Engineer: The target is a nuclear transport factor 2 family protein from Cohaesibacter: MTNTVPIAVLRYFAARSPQAVVNCFSDDGTAMDEGNMYHGKAEILQWREAASKIQFEEEILSSRQDGSQTIVSCRLTGDFKGSPVNLDFCFELDGDQVSRLEIA

The starting binder is a nanobody: QVQLVESGGGLVQAGGSLRLSCAVSGRTISDYNTGWFRQAPGKEREFVATIFAPGGPLLYADSVKGRFTISRDTAKNMVFLQMNSLKIEDTALYYCAVYEDDDSPDDDYDPFTFYWGQGTQVTVSS

In silico complex, binder last:
């Protein structure tokens, strides 16, 4: 198990706007959230703009490497059905950019 | 103009504790991501812990979670790393960092602008 967190993953969690999140992804990058796939920066922007309307607090519980993936476990607490919920953010990277993110 | 000065490193036996401090001038730390990175001889600099702006969440490397605690004092503009249960593999030069998203319009290759200190050495002996 590696003890490092890649810069691309730090960038994702440091992002404070929908556009900042989009900037973390490669041009052909994908995100999957709630069973929906968002391909490319325009769709990822739409996803993050919609997500930004929901108020929640995010606690990072752990991070680990699993093969080629970086997996960050988070607890989200907010004014939504199903709160609190634990979700894994599973990142695949291409250099300093995210090529695939799956949240489940 | 931005200066980060680390202190608190030293020689300590395995199982021991150290507290690192970082005094920051030229930037107000509550506006930035702040963190600690380390570099062992012959290895690349690696992430240890961070507080994301403006005041959370926290993130730790898996290898230090539960043993290290990052904190800050915004009134004194200082960042700290409490290191408990130290292991030989924690031996490294520890760098304080203040960093923010690089807002260059055409530069997807530099995700952050980092401001680094010169580092403080931590050496853990058996």
């Amino acid at each position: 198990m590696t003890n490092t967190v890649p810069i691309a993953v730090l960038r994702y969690f440091a992002a404070r706007s929908p556009q900042a999140v989009v900037n973390c992804f490669s041009d052909d990058g994908t995100a999957m959230d709630e069973g929906n796939m968002y391909h490319g920066k325009a769709e990822i922007l739409q996803w993050r703009e919609a997500a930004s309307k929901i108020q929640f607090e995010e606690e990072i519980l752990s991070s680990r490497q699993d093969g080629s993936q970086t997996i960050v476990s988070c607890r989200l607490t907010g004014d939504f059905k199903g709160s609190p919920v634990n979700l894994d953010f599973c990142f695949e990277l291409d250099g300093d950019q995210v090529s695939r993110l799956e949240i489940a | 103009q931005v200066q980060l000065v680390e202190s608190g490193g030293g020689l300590v036996q395995a199982g021991g504790s150290l507290r690192l401090s970082c005094a920051v001038s030229g930037r107000t730390i509550s506006d930035y991501n702040t963190g600690w990175f380390r570099q062992a001889p012959g290895k690349e600099r690696e992430f240890v812990a961070t507080i994301f702006a403006p005041g959370g969440p926290l993130l730790y490397a898996d290898s230090v979670k539960g043993r290290f605690t990052i904190s800050r004092d915004t009134a004194k503009n200082m960042v700290f790393l409490q290191m408990n249960s130290l292991k030989i593999e924690d031996t490294a030069l520890y760098y304080c960092a203040v960093y923010e998203d690089d807002d260059s319009p055409d530069d997807d290759y530099d995700p952050f602008t980092f401001y680094w200190g010169q580092g403080t050495q931590v050496t853990v002996s058996s």

Where do they meet?

Analyst: The nanobody covers a largely hydrophobic patch formed by target helix residues I7, L10, R11, F13 and A14, loop residue V5, and strand residues I60 and S63. It uses framework F37, F47, Y60 and D62, CDR2 residues F52, P57 and L59, and CDR3 residues P111, F112 and F114. Numbering is sequential along each chain rather than by an antibody scheme. All structures and binding effects here are computed, not measured.

Engineer: In which direction does the nanobody change P57Y+F114R push binding?

Analyst: Sharply downward, by prediction. In the parent, the best design so far, P57 rests on target I60 and F114 on target I7. The candidate has no reliable pose. Bulk beside one isoleucine or charge beside the other could be responsible.

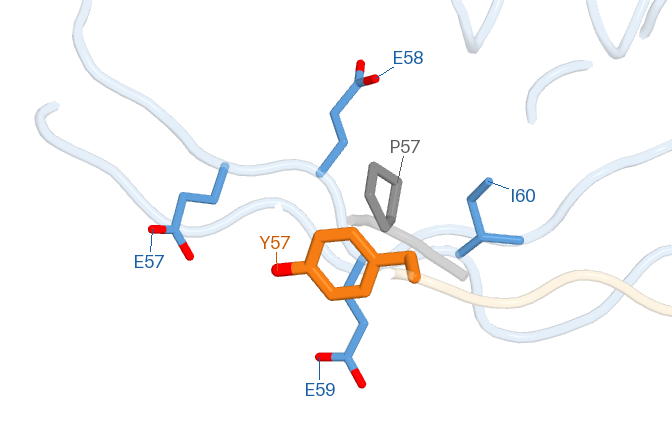
P57Y near target E57, E58, E59 and I60, with the old side chain gray, the new one orange and target residues blue. Throughout, dashed lines are the polar contacts of just the one model drawn; the discussion ignores those that don't recur across predictions.

Engineer: Can the T50Y+F112M candidate out-bind the parent?

Analyst: No, it is predicted to fall far short, with no dependable placement. Binder T50 only grazes target L10, while F112 spreads across target I7, L10, R11 and A14. Methionine may replace that broad ring poorly, or tyrosine may crowd the interface.

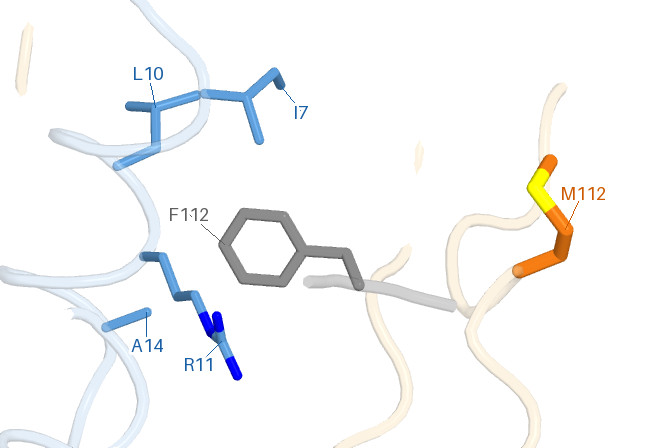
F112M, laid onto the parent's pose, with target I7, L10, R11 and A14.

Engineer: Does D31N+F52V+L58S strengthen the nanobody's hold?

Analyst: No, predicted binding gets much weaker, and the pose is uncertain. Binder D31 and L58 merely brush the target, but F52 covers target L10, F13 and A14. Shrinking it to valine plausibly leaves a hydrophobic gap, though that mutation is not isolated.

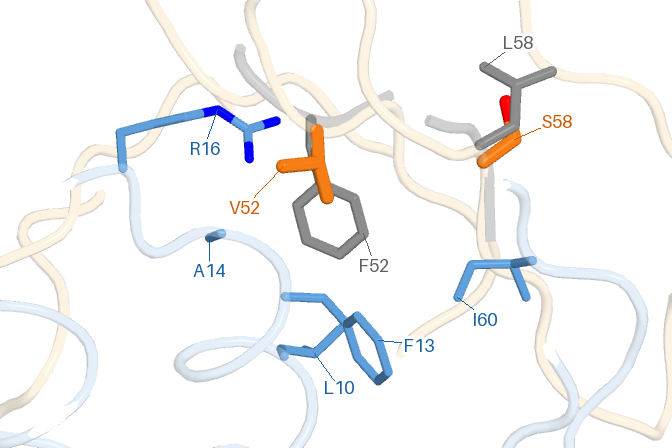
F52V and L58S with target L10, F13, A14, R16 and I60.

Engineer: Which way does P54W+L58S+D108W move binding?

Analyst: Far downward in the model. Binder W54 lies against target A14 and R16 and hydrogen-bonds to the target's F13 backbone. However, binder D108's salt bridge to target K41 disappears, S58 and W108 find no lasting partner, and F52 and F112 leave target L10. The new contacts apparently cannot repay those losses.

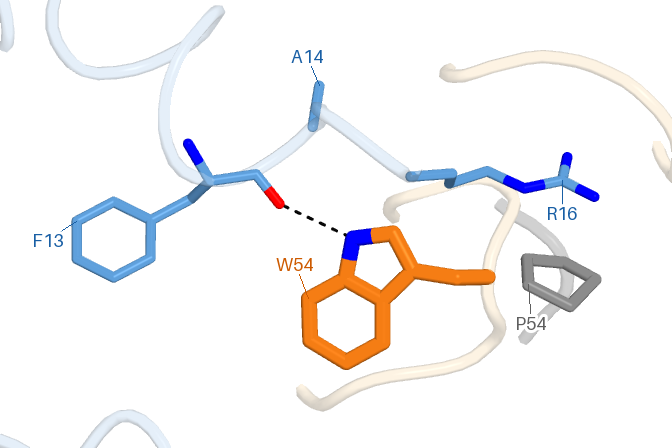
P54W with target F13, A14 and R16.

Engineer: Can A53L+Y109E bind better than the parent?

Analyst: Yes, it is predicted to, and it becomes the parent. Binder L53 leans on target R16, which alanine scarcely reaches, perhaps using the arginine's nonpolar stem. Binder E109 has no stable contact, where tyrosine skims target D96. Elsewhere, binder Y99 gains target A14, and D101 gains target A15 and the R16 backbone, although P111 and F112 lose some packing. Either mutation could be behind the gain.

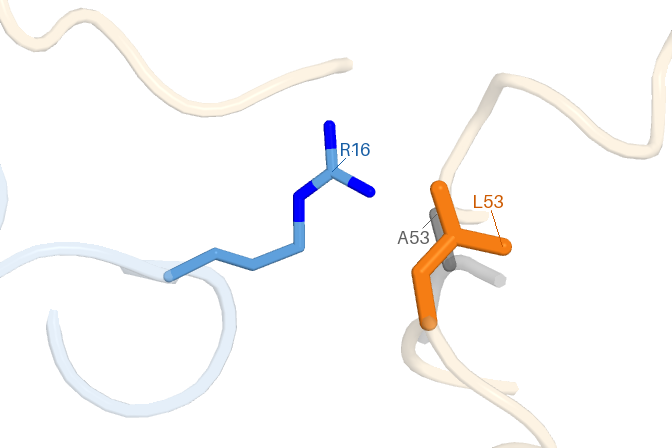
A53L with target R16.

Engineer: Does D101W+D103E tighten the hold?

Analyst: No, predicted binding stays roughly where it is, so the parent stands. Binder W101 spreads along the target from R11 to C24, trading a hydrogen bond to the target's R16 backbone for one to R11's. But E103 loses target A20, and binder D102 and S104 lose backbone bonds to target N23. Gains and losses seem to cancel.

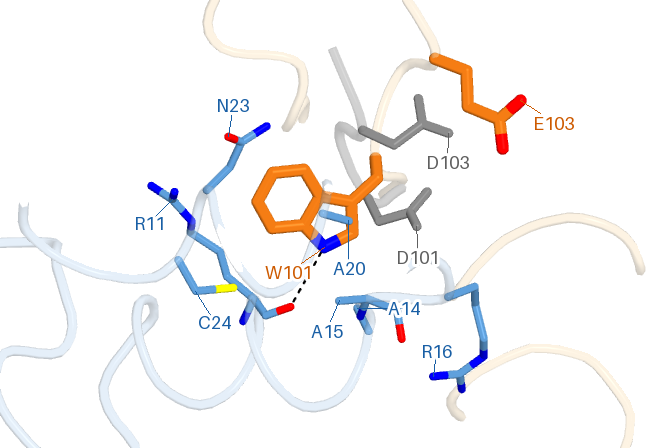
D101W and D103E with target R11, A14, A15, R16, A20, N23 and C24.

Engineer: Where does P54I+L58F+S104D take binding?

Analyst: Steeply downward, as computed. Binder I54 makes no lasting contact, F58 only grazes target I60 as leucine does, and D104 loses the serine's backbone hydrogen bond to target N23. Another charge may disturb the acidic CDR3, but these contacts hardly explain so large a drop.

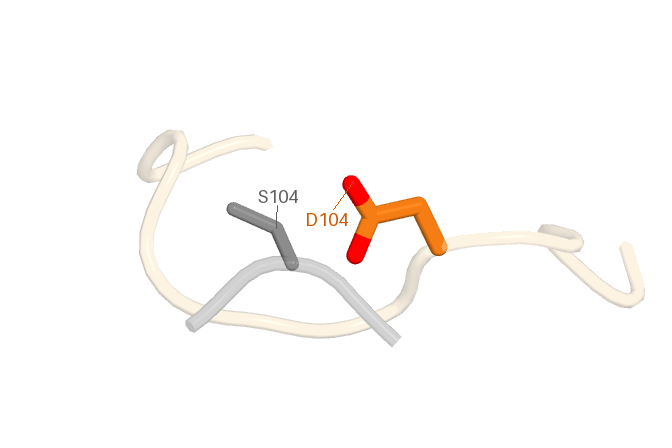
S104D, with the parent laid onto the new pose and no target residue close enough to draw.

Engineer: Can T50N+D107N+F112L out-bind the parent?

Analyst: No, it is expected to fall far short. Binder L112 keeps target R11 but loses the phenylalanine's reach to target I7, and neither asparagine engages. Binder E46 and Y99 also come off target T4 and A14, respectively. Reduced packing is a plausible cause.

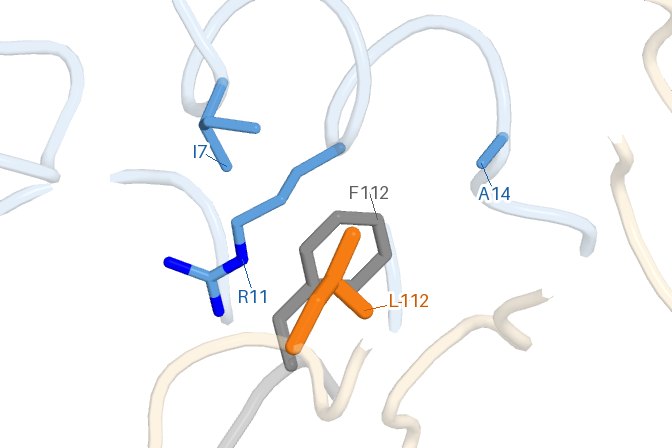
F112L with target I7, R11 and A14.

Engineer: Does T28S+Y32F+P57R strengthen binding?

Analyst: Yes, predicted binding strengthens, and all three mutations carry forward. Binder R57 keeps the proline's contact with target I60, while adding a salt bridge to target E58 and a hydrogen bond to the target's F13 backbone. Its long stem and charged tip seem suited to this border between nonpolar and acidic surface. Binder positions 28 and 32 stay off the target, so R57 is the likeliest contributor, though it is not isolated.

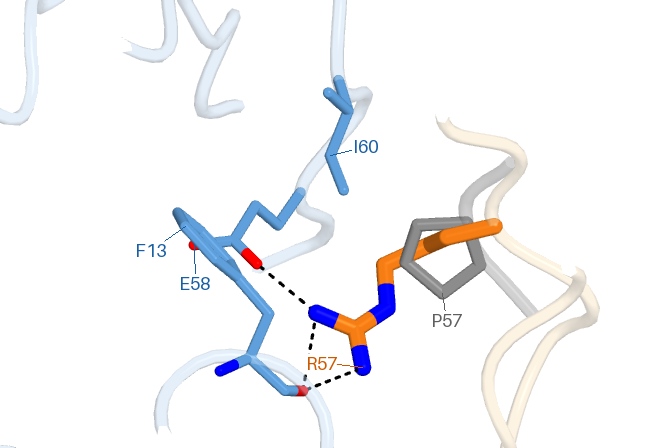
P57R with target F13, E58 and I60.

Engineer: In which direction does L53Y+F114Y push binding?

Analyst: Downward, by prediction. Binder Y53 settles against target R16, which L53 only brushes in this parent, and Y114 meets target I7 just as phenylalanine does. The contacts do not explain the decline.

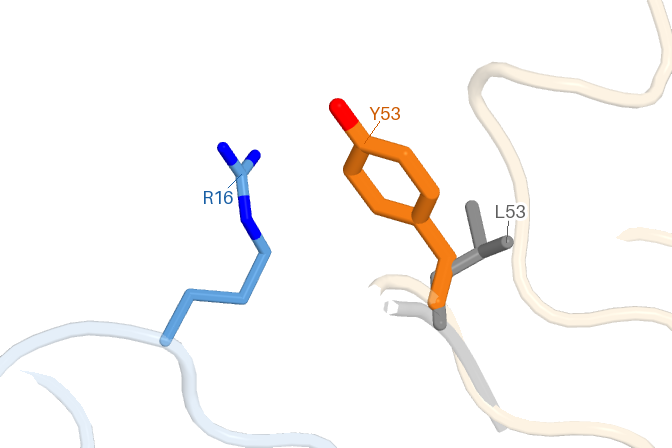
L53Y with target R16.

Engineer: Can L58I+D108E beat the parent?

Analyst: No, it ties in predicted binding and is not kept. Either side chain at binder position 58 just skims target I60, and neither acid at 108 has a steady partner in this background. Conservative swaps at the margin appear to matter little.

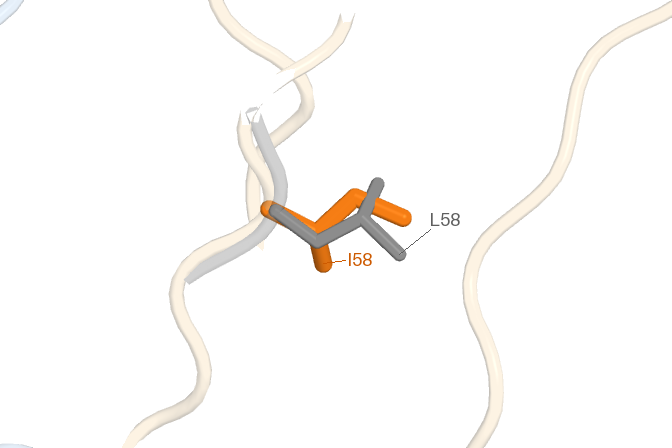
L58I, with no target residue close enough to draw.

Engineer: Does R57W+F114Y improve the grip?

Analyst: No, modelled binding gets much weaker, with no trustworthy pose. Tryptophan cannot reproduce the arginine's salt bridge to target E58. Since binder Y114 still rests on target I7 in the L53Y+F114Y candidate, suspicion falls mainly on R57W.

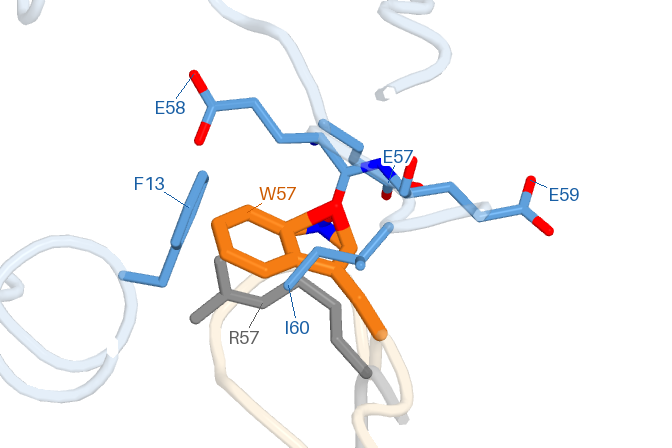
R57W with target F13, E57, E58, E59 and I60.

Engineer: Which way does R57K+L59W send binding?

Analyst: Far downward in the prediction. Binder K57 keeps the salt bridge to target E58 but loses target I60 and the F13 backbone bond. Binder W59 reaches beyond the leucine's partners, target V5 and I60, to L10, F13 and V72. The pose shifts, breaking backbone hydrogen bonds from binder F47 and Y60 to target T4 and S63. The large ring may pry the framework out of register.

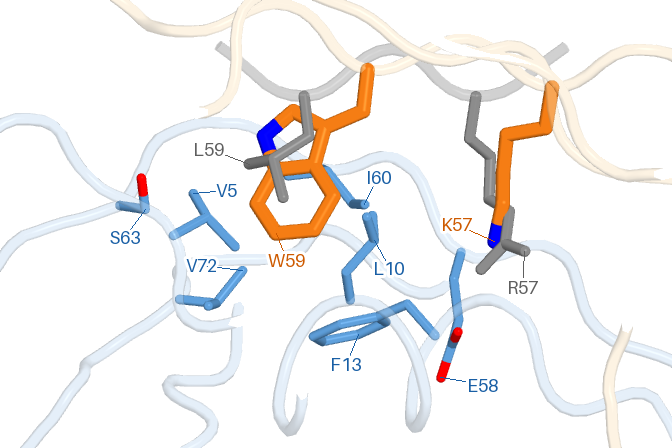
L59W and R57K with target V5, L10, F13, E58, I60, S63 and V72.

Engineer: Can T50Y+F52M+Y99N out-bind the parent?

Analyst: No, its computed binding falls far short. Binder Y50 now presses on target L10, but M52 loses the phenylalanine's hold on target L10 and I60, and N99 gives up target A14. The nanobody moves, and its Y60 bond to target S63 breaks. Redistributing bulk seems to spoil the fit.

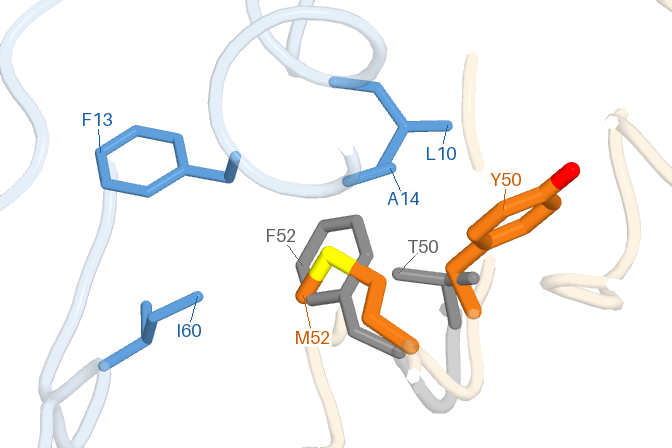
F52M and T50Y with target L10, F13, A14 and I60.

Engineer: Does F52M+R57F strengthen the hold?

Analyst: No, predicted binding is far weaker, and no convincing pose emerges. The candidate gives up both the ring covering target L10, F13, A14 and I60 and the charge paired with target E58. Either loss could matter.

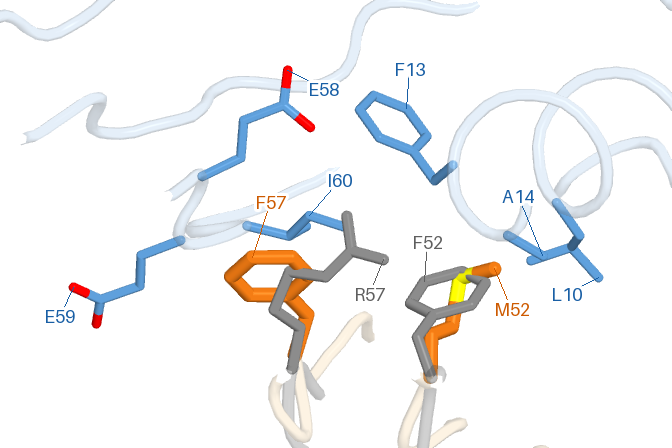
F52M and R57F with target L10, F13, A14, E58, E59 and I60.

Engineer: Where does P54V+P105D push binding?

Analyst: Upward, by prediction, making this candidate the parent. Binder V54 lies against target R16 as proline does, position 105 stays off the target, and F112 loses target A14. The contacts do not account for the gain. Replacing the prolines might let the loops relax, but that is conjecture.

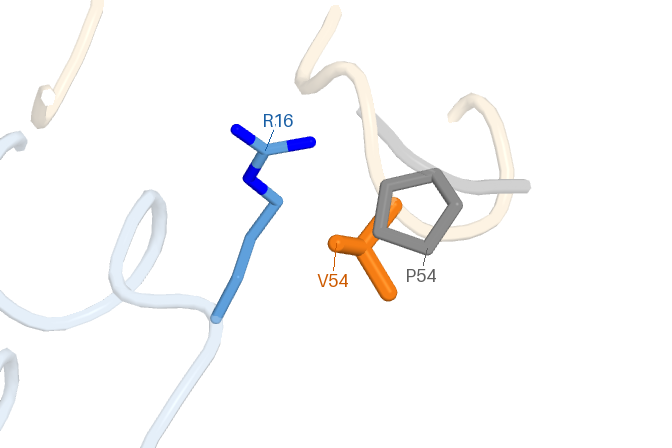
P54V with target R16.

Engineer: Can R57H+F112D bind better than the parent?

Analyst: No, it is predicted to fall short. Binder H57 touches target E59 and hydrogen-bonds to the target's E58 backbone, but lacks the arginine's salt bridge and its contacts with target F13 and I60. Binder D112 loses the ring's packing on target R11 and forms no salt bridge in exchange, suggesting that opposite charge alone is insufficient there.

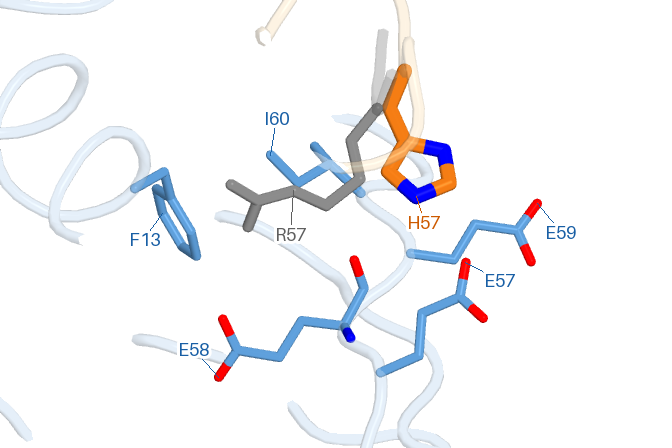
R57H with target F13, E57, E58, E59 and I60.

Engineer: Does L59V+Y99A strengthen binding?

Analyst: No, computed binding gets much weaker, and the placement is unreliable. In the parent, L59 spans target V5 and I60, a reach valine may lack. Binder Y99 only brushes target L10 and A14 here, but its ring could also support CDR3.

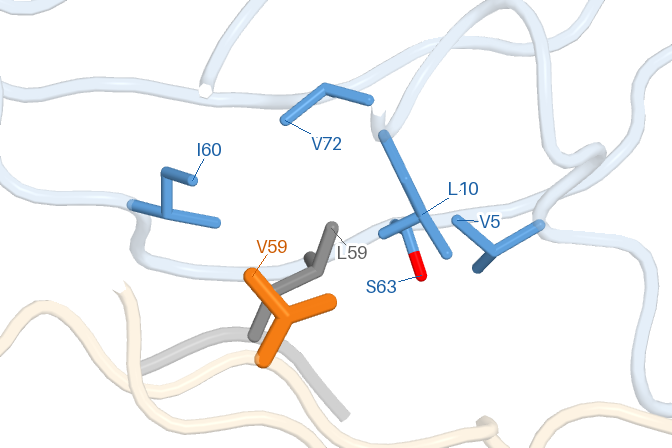
L59V with target V5, L10, I60, S63 and V72.

Engineer: Which design is best overall?

Analyst: The one carrying T28S+Y32F+A53L+P54V+P57R+P105D+Y109E, which has a confidently modelled interface and is predicted to bind far better than the start. Its sequence is: QVQLVESGGGLVQAGGSLRLSCAVSGRSISDFNTGWFRQAPGKEREFVATIFLVGGRLLYADSVKGRFTISRDTAKNMVFLQMNSLKIEDTALYYCAVYEDDDSDDDDEDPFTFYWGQGTQVTVSS

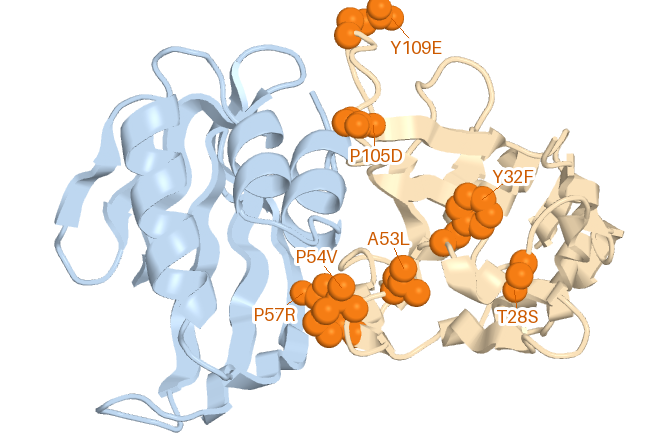
The final complex, with the target pale blue, the binder pale orange and side chains that differ from the start as orange spheres.

Engineer: What does this target want from a binder?

Analyst: The predictions favor a closely fitted hydrophobic center. Binder F37, F47 and F52 gather around target L10, with F52 also covering target F13, A14 and I60, and a medium-sized leucine at 59 spans target V5 and I60. The rings of binder F112 and F114 rest on target R11 and I7, respectively.

Around that center, they favor arginine at binder position 57, which combines packing, a hydrogen bond and a salt bridge to target E58, and aliphatic side chains at 53 and 54 beside target R16. The best model also pairs binder D110 with target R11 and keeps the framework's backbone bonds to target T4 and S63.

They argue against aromatics at binder position 57, smaller side chains at 52 or 112, and resizing 59 in either direction. Because the mutations come in groups, these preferences are inferences. Extra contacts from a bulky residue bring no predicted benefit here when established packing and backbone bonds are lost along the way.